Mutating a nanobody against a bacterial helix-turn-helix protein

The target, a helix-turn-helix protein from Gammaproteobacteria: MNNRVQFIEADGRRAFAVVPIDLWDQLSALAEELDDAALYRDAKAADDGVRIPGAVAFAIAAGTHPVKAWREYRGLTQDALIERVGISKPFLSQIETGKRRFGAATLRALADALGVTADDLL

The starting nanobody: QVQLVESGGGLVQAGGSLRLSCTASGRTSDIYLMAWFRQAPGKEREFLATVFWRNGYRYYMDSVKGRFTISRDKGKNTVYLQMDSLKPEDTAVYYCTASATYGGFEQYWGQGTQVTVSS

Co-folded model of the target and the binder:
Amino acid sequence: MNNRVQFIEADGRRAFAVVPIDLWDQLSALAEELDDAALYRDAKAADDGVRIPGAVAFAIAAGTHPVKAWREYRGLTQDALIERVGISKPFLSQIETGKRRFGAATLRALADALGVTADDLL
Amino acid sequence: QVQLVESGGGLVQAGGSLRLSCTASGRTSDIYLMAWFRQAPGKEREFLATVFWRNGYRYYMDSVKGRFTISRDKGKNTVYLQMDSLKPEDTAVYYCTASATYGGFEQYWGQGTQVTVSS
């Protein structure tokens, strides 16, 4: 049995996704959890300016790609993240090992899926 | 590529202060953060503090929080480490690093500068 998400393109960009209802319910629940975490972090940043968790700051300063640092902080596997973003696992792996740049659309999708701002990933 | 040059190390008495500088050159437009590490004789390299380049967010390890201050001057591509209330156990080689996103994600290290704190 295959849990594949299908995409419908418009203007050369993914415009719509077709998902099984069970997967949609899972993604919606996870999205709510990410939105809550992002709201909490936005409130903390407003109190002290911009804040980044110490574990993330340490990992990035030690050489971990920001996408990987945030993904691991959120407790997400690569498989979970690619499902949210709609990119291939090899592409994410190349991003996380620093072998691949990614464009603005991918940047936004990663930031949204990880519950961070684009600046946190640049 | 990014090149890093540290300066400001030296000998200081306990309780004294030093200010380290690290200037980045080369492809500096993609610097993501800069950081300070140190390595004392016979010990593992230790992360101390970092500053995120675009938004200025700073993070300190507990061992130096309250005594050390990291800051940046974006116009000079320079990060600073102000070290106050120095103790003999702060004696180490201090390294500057930069993490940059040019062509992917790369980390660069300076040559290090010696800090010696005498009793």
């Amino acid at each position: 049995m295959n849990n594949r998400v299908q995409f419908i393109e418009a203007d050369g960009r993914r415009a719509f996704a077709v998902v099984p209802i069970d997967l949609w319910d899972q993604l919606s629940a996870l999205a709510e959890e990410l939105d809550d975490a992002a709201l909490y972090r936005d409130a903390k940043a407003a109190d002290d300016g911009v804040r980044i968790p110490g574990a993330v700051a340490f990992a990035i300063a030690a050489g971990t790609h920001p996408v990987k640092a945030w993904r691991e902080y959120r407790g997400l596997t690569q498989d979970a993240l690619i499902e949210r973003v709609g990119i291939s696992k090899p592409f994410l792996s190349q991003i996380e090992t620093g072998k691949r740049r990614f464009g603005a659309a991918t940047l936004r999708a990663l930031a949204d899926a990880l519950g961070v701002t684009a600046d946190d990933l640049l | 590529q990014v090149q890093l040059v540290e300066s400001g190390g030296g000998l200081v008495q306990a309780g004294g202060s030093l200010r380290l500088s690290c200037t980045a050159s080369g492809r500096t437009s993609d610097i993501y953060l800069m950081a300070w590490f140190r390595q004392a004789p016979g010990k593992e390299r230790e992360f101390l503090a970092t500053v995120f380049w675009r938004n200025g967010y700073r993070y300190y390890m507990d061992s130096v929080k309250g005594r050390f201050t990291i800051s940046r001057d974006k116009g000079k591509n320079t990060v600073y480490l102000q070290m106050d209330s120095l103790k003999p156990e702060d004696t180490a080689v201090y390294y500057c690093t930069a993490s940059a996103t040019y062509g992917g994600f790369e980390q660069y290290w300076g040559q290090g500068t010696q800090v010696t704190v005498s009793s």

The site comprised a largely nonpolar stretch of the target from Arg51 to Pro66, its C-terminal tail from Asp119 to Leu122, and a loop around Gly98. The nanobody met it with all three CDR loops and two framework phenylalanines. Residues are numbered sequentially along each chain, not by an antibody scheme. All structures and outcomes here are computed predictions that no experiment has checked. Each trial mutated the binder and was compared with the best design so far.

The first trial, R54K, changed a CDR2 arginine that formed a salt bridge with target Asp119. It was predicted to be helpful and was kept. Lysine preserved the bridge and also packed against Asp119, while binder Thr101 gained target Leu122 and binder Phe37 lost target Ala61. The slimmer cation may have fitted better beside the acidic tail.

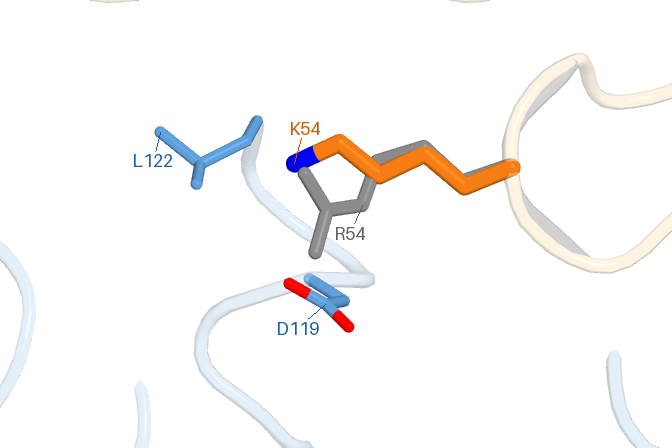
R54K near target Asp119 and Leu122, with the old side chain gray, the new one orange and target residues blue. Here and below, any dashes link polar atoms that lie close in one sampled model; the text goes by what most predictions agree on, which may be fewer bonds.

Next, T101V replaced the CDR3 threonine resting on target Leu122. This was computed to be unfavorable. Valine, similar in shape but without the hydroxyl, still met Leu122, and the binder shifted its pose. The contacts offered no clear explanation.

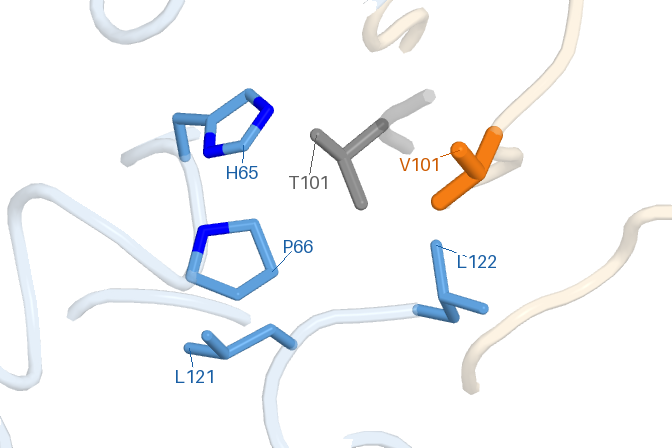
T101V beside target Pro66 and Leu122.

R58Y+F105S paired a CDR2 arginine that had no stable target contact with a CDR3 phenylalanine that lay across target Gly63 to Pro66 and made a backbone hydrogen bond with target Gly98. The pair was predicted to be very harmful, and the binder could no longer be placed reliably. Losing the broad ring was the likelier cause, though neither mutation was tested alone.

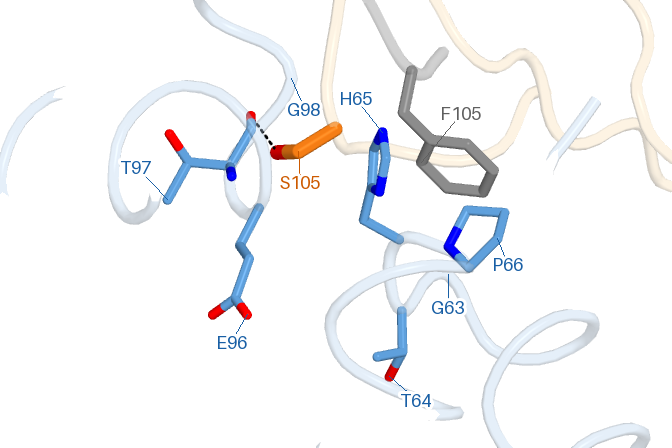
F105S with target Gly63 to Pro66 and Gly98.

In A35S+T101N, the binder's alanine had grazed target Ala61 and its threonine had packed on target Leu122. The prediction was unfavorable. Ser35 remained marginal, while Asn101 made no lasting contact, perhaps because a polar amide is a poor partner for leucine.

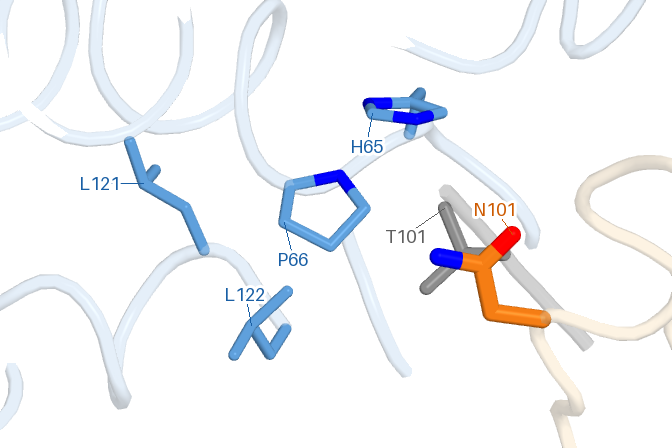
T101N near target Pro66 and Leu122.

Y32H+Y102G altered two loops. In CDR1, Tyr32 had packed on target Ile60, Pro66, Asp120 and Leu122 and hydrogen-bonded to the Asp120 backbone; in CDR3, Tyr102 had only brushed target Arg101. The combination was computed to be favorable and was carried forward. In a shifted pose, His32 kept that packing, added target Leu121 and moved its hydrogen bond to the Leu122 backbone. Gly102 bonded to target Arg101 through its own backbone, and binder Phe37 regained target Ala61. Smaller residues may have let both loops settle, but the credit could not be divided.

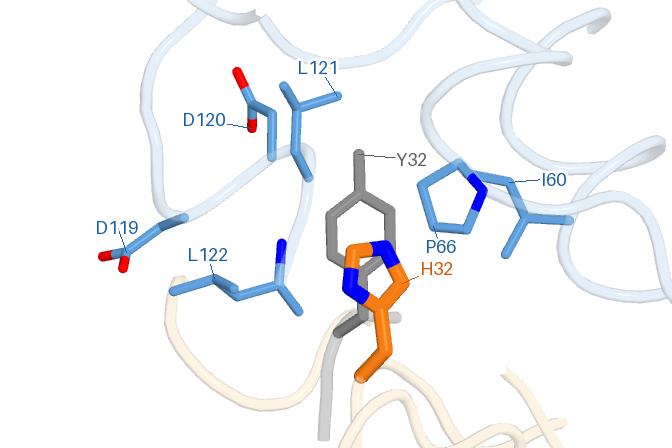
Y32H among target Ile60, Pro66 and Asp119 to Leu122.

L33A+K54R shortened a CDR1 leucine lying on target Ile60 and Ala61 and changed the lysine packed on target Asp119. Together they were predicted to be harmful. Arg54 formed a salt bridge with Asp119 and reached target Leu122, but Ala33 scarcely met Ile60, and binder His32 lost its packing on target Asp120. The new polar contacts, including one from binder Asn55 to Asp120, apparently could not offset the lost packing.

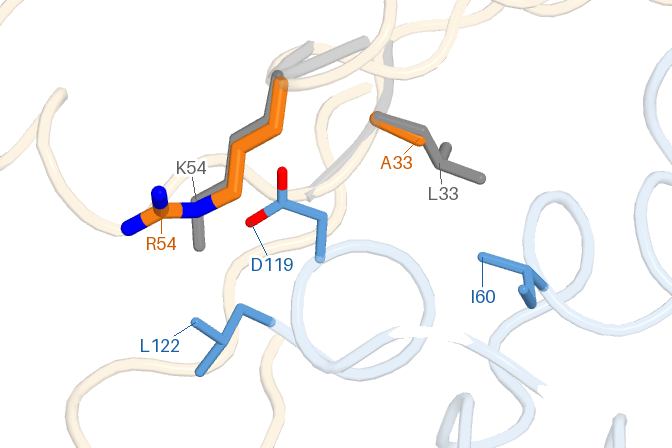
L33A+K54R with target Ile60, Asp119 and Leu122.

Two CDR2 tyrosines changed in Y57T+Y59F: the first had rested on target Ile52, the second on target Gly54 and Ala57. The result was computed to be unfavorable. Both replacements kept those partners, and binder Ser99 gained a hydrogen bond to the target Ile60 backbone, so the contacts left the decline unexplained.

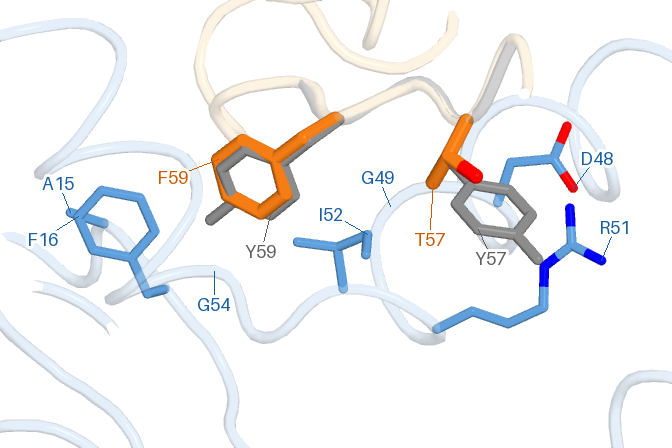
Y57T+Y59F near target Arg51, Ile52 and Gly54.

K54H+F105V replaced the lysine on target Asp119 and the phenylalanine covering target Ile60 and Gly63 to Pro66. This trial was predicted to be strongly harmful. The pose moved, His54 barely reached the target's tail, and Val105 met only target His65 and Thr97. New backbone hydrogen bonds elsewhere probably could not make up for both a weaker charge and a smaller nonpolar surface.

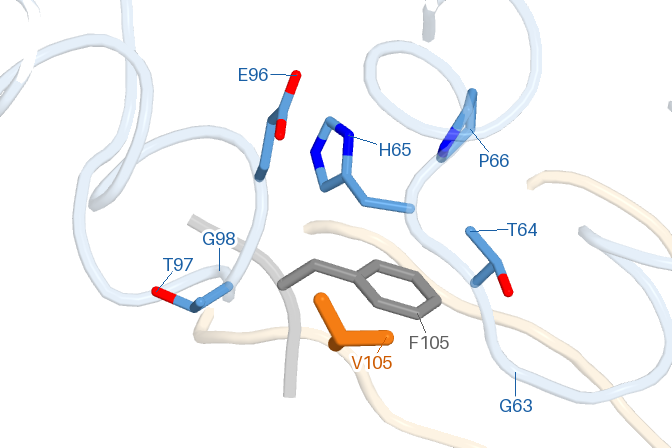
F105V with target Gly63 to Pro66 and Thr97.

S99V+T101V involved two CDR3 residues, a serine just touching target Ile60 and the threonine on target Leu122. Predicted to be helpful, the pair became part of the best design so far. Val99 packed on Ile60, and Val101 spanned target Pro66 and Leu122, plausibly extending the nonpolar contact. Since T101V alone had been unfavorable earlier, its value seemed to depend on its surroundings, whether Val99 or the intervening Y32H+Y102G.

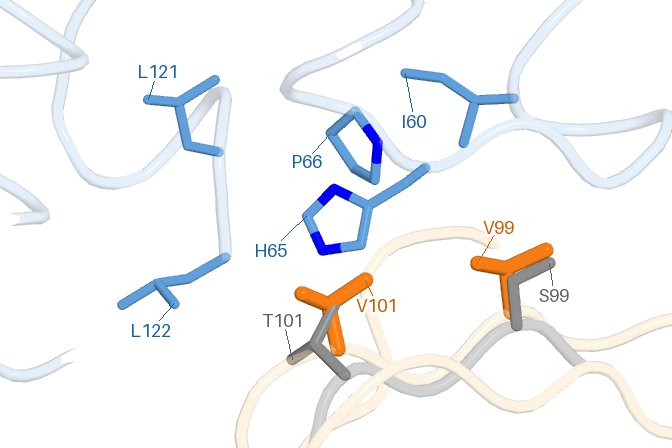
S99V+T101V beside target Ile60, Pro66 and Leu122.

Before F52L+Y59H, binder Phe52 sat on target Ile52 and Ala57, and binder Tyr59 on target Gly54 and Ala57. The mutations were computed to be unfavorable. The pose shifted, and although His59 kept both partners, Leu52 lost Ala57. Leucine may have been unable to cover what the flat ring had.

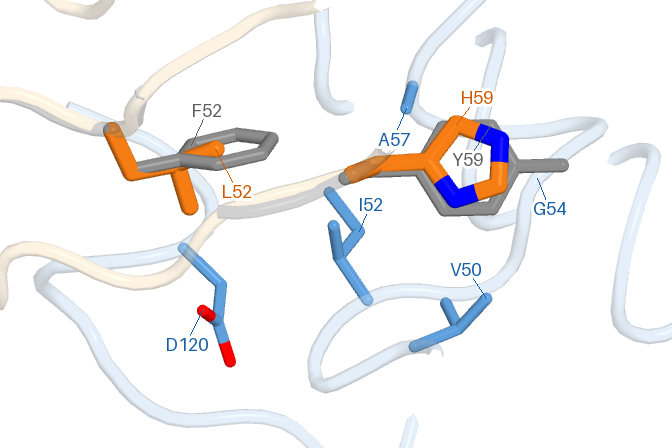
F52L+Y59H with target Ile52, Gly54 and Ala57.

F52Y added just a hydroxyl to that same ring on target Ile52 and Ala57. It was predicted to be harmful. Tyrosine retained both contacts, so they did not reveal why; one possibility is the cost of placing a polar group against a nonpolar patch.

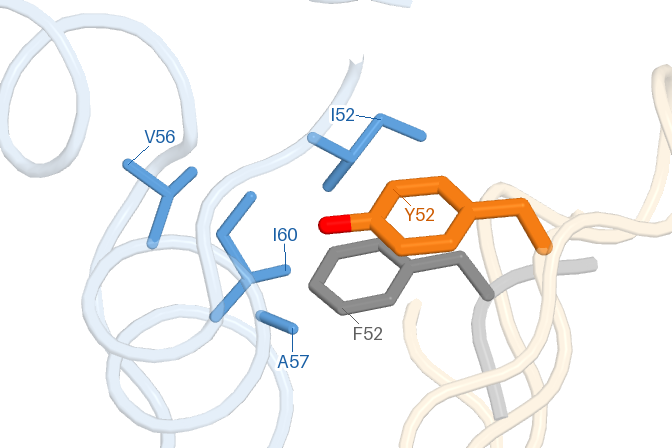
F52Y near target Ile52, Ala57 and Ile60.

F52W+G104V enlarged that ring and also a CDR3 glycine that skimmed target His65, Gly98 and Arg101. The computed effect was unfavorable. Trp52 still met target Ile52 and Ala57, Val104 packed on target Lys99, and binder Phe105 gained packing and a backbone hydrogen bond with target Gly98. These gains did not account for the outcome, which might reflect crowding or lost glycine flexibility.

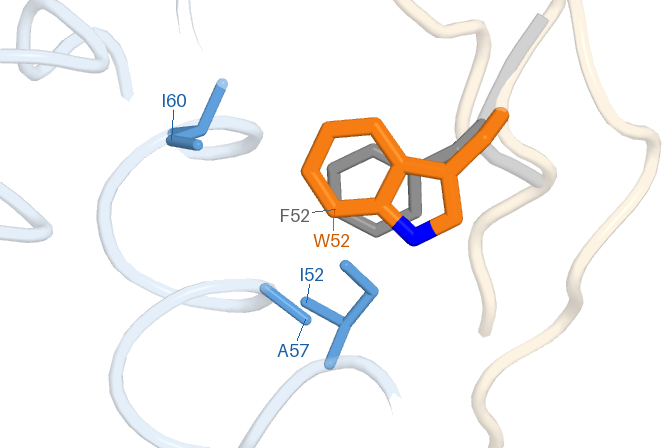
F52W with target Ile52, Ala57 and Ile60.

H32Y+K54R restored two starting residues. Binder His32 had packed on target Ile60, Pro66, Asp120 and Leu122, bonding to the Leu122 backbone, and binder Lys54 had lain on target Asp119. The double reversion was predicted to be severely harmful. Tyr32 returned the hydrogen bond to the Asp120 backbone and Arg54 made a salt bridge with Asp119, but binder Val99 lost its packing on Ile60. Two bulkier residues at the tail may have disturbed the neighboring fit.

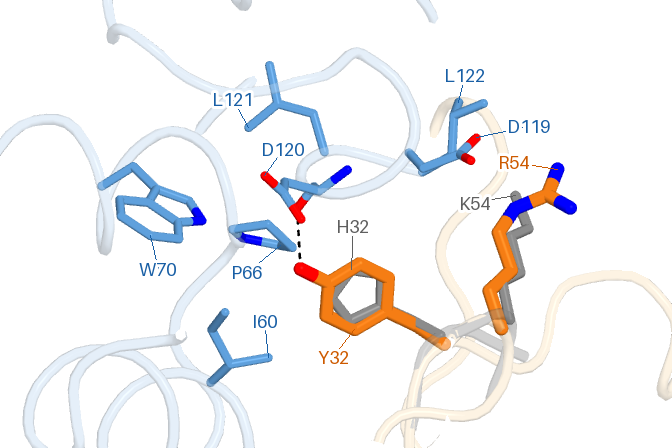
H32Y+K54R among target Ile60, Pro66 and Asp119 to Leu122.

T50R+Y57F changed a CDR2 threonine at the edge of target Ala57 and a tyrosine that now packed on target Arg51 and Ile52 and hydrogen-bonded to Arg51. This was computed to be highly unfavorable, and no dependable pose emerged. A long, charged residue may not have fitted at binder position 50, and phenylalanine lacked the hydroxyl for hydrogen bonding; either could have mattered.

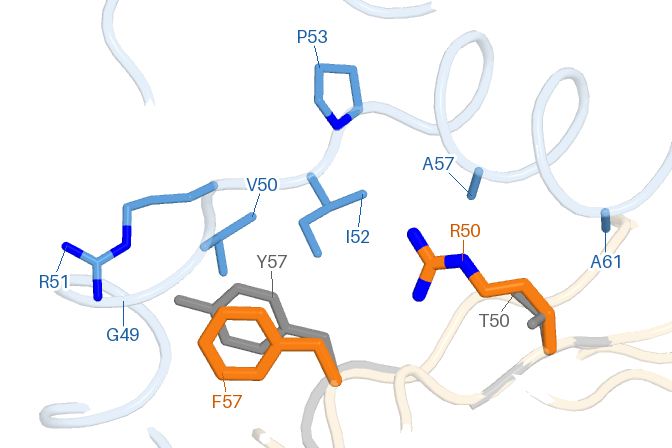
T50R+Y57F laid onto the earlier pose, near target Arg51, Ile52 and Ala57.

T50S+F52Y trimmed the threonine grazing target Ala57 and changed the phenylalanine on target Ile52 and Ala57. The predicted harm was large. Ser50 stayed peripheral, while Tyr52 exchanged Ala57 for target Ile60. The loss exceeded that of F52Y alone, suggesting that the threonine's methyl group helped position the ring.

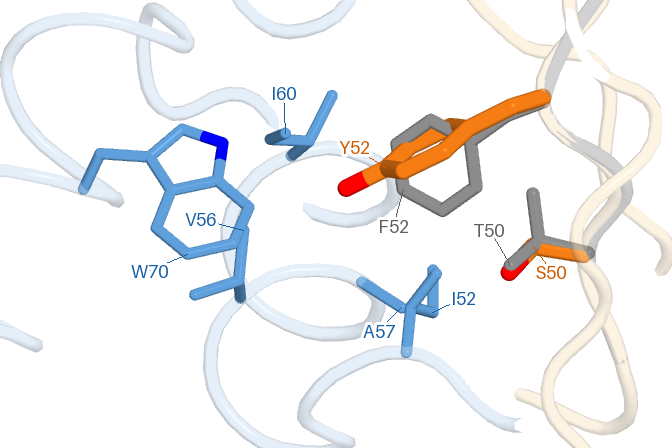
T50S+F52Y with target Ile52, Ala57 and Ile60.

T50S+N55H combined the same trim beside target Ala57 with a change to a CDR2 asparagine lightly touching target Ile52 and Asp120. It was computed to be unfavorable. His55 packed on Ile52, Ser50 still only grazed Ala57, and binder Phe52 gained target Ile60. The contacts gave no clear cause, although this ring had now reached Ile60 in both Ser50 variants.

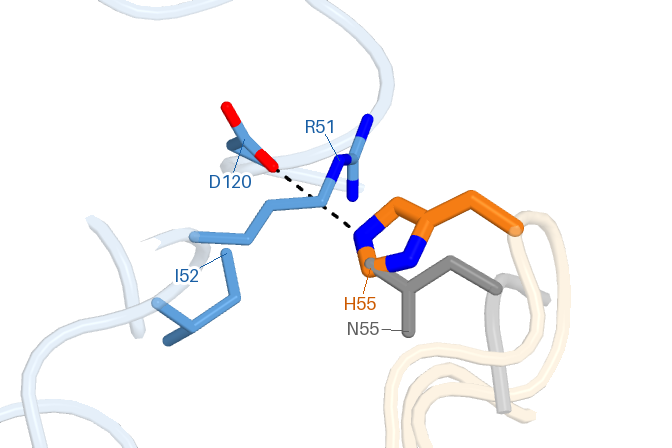
N55H near target Arg51, Ile52 and Asp120.

Y59V removed the binder ring lying on target Gly54 and Ala57. The mutation was predicted to be harmless, but brought no gain and was not kept. Valine held on to Ala57 alone, which suggested that neither the ring nor its Gly54 contact was essential.

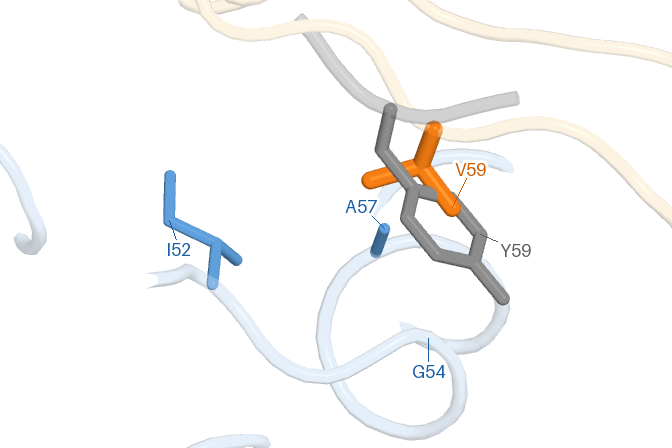
Y59V with target Gly54 and Ala57.

The best design overall carried Y32H+R54K+S99V+T101V+Y102G. It was computed to be far more favorable than the start, and its interface was modelled with confidence.

The final sequence: QVQLVESGGGLVQAGGSLRLSCTASGRTSDIHLMAWFRQAPGKEREFLATVFWKNGYRYYMDSVKGRFTISRDKGKNTVYLQMDSLKPEDTAVYYCTAVAVGGGFEQYWGQGTQVTVSS

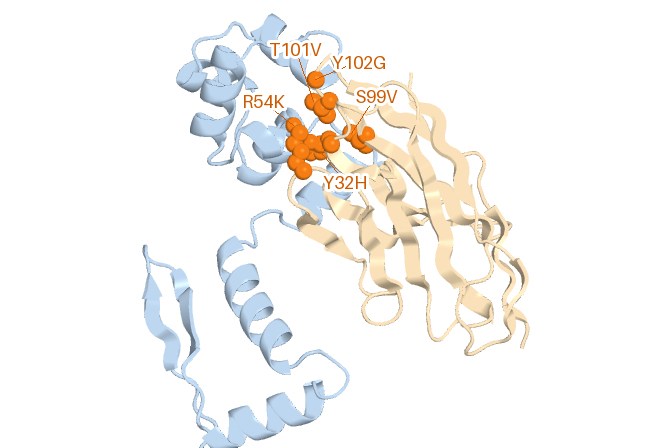
The whole final complex, with the target pale blue, the binder pale orange and side chains that differ from the start as orange spheres.

For this target, the predictions favor close nonpolar coverage of the central surface. Binder Leu33 and Val99 covered target Ile60, while framework Phe37 and Phe47 met target Ala61, whose backbone hydrogen-bonded to binder Gln107. Binder Val101 spanned target Pro66 and Leu122, though it helped only in combination. A broad ring at binder position 105 suited target Gly63 to Pro66, and phenylalanine at position 52, with Thr50 nearby, suited target Ile52 and Ala57. At the target's tail, the favored binder residues were compact and polar: His32 bonding to the Leu122 backbone and Lys54 beside Asp119. Binder Tyr57 and Gly102 supplied hydrogen bonds to target Arg51 and Arg101 respectively, while position 59 tolerated valine.

The predictions argue against shrinking binder Leu33 or Phe105, replacing Phe52, Thr50 or Tyr57, or restoring the bulkier residues at positions 32 and 54, although most of these mutations were tested only in pairs. Added contacts often accompanied unfavorable outcomes, so overall fit appeared to matter more than any one new salt bridge or hydrogen bond.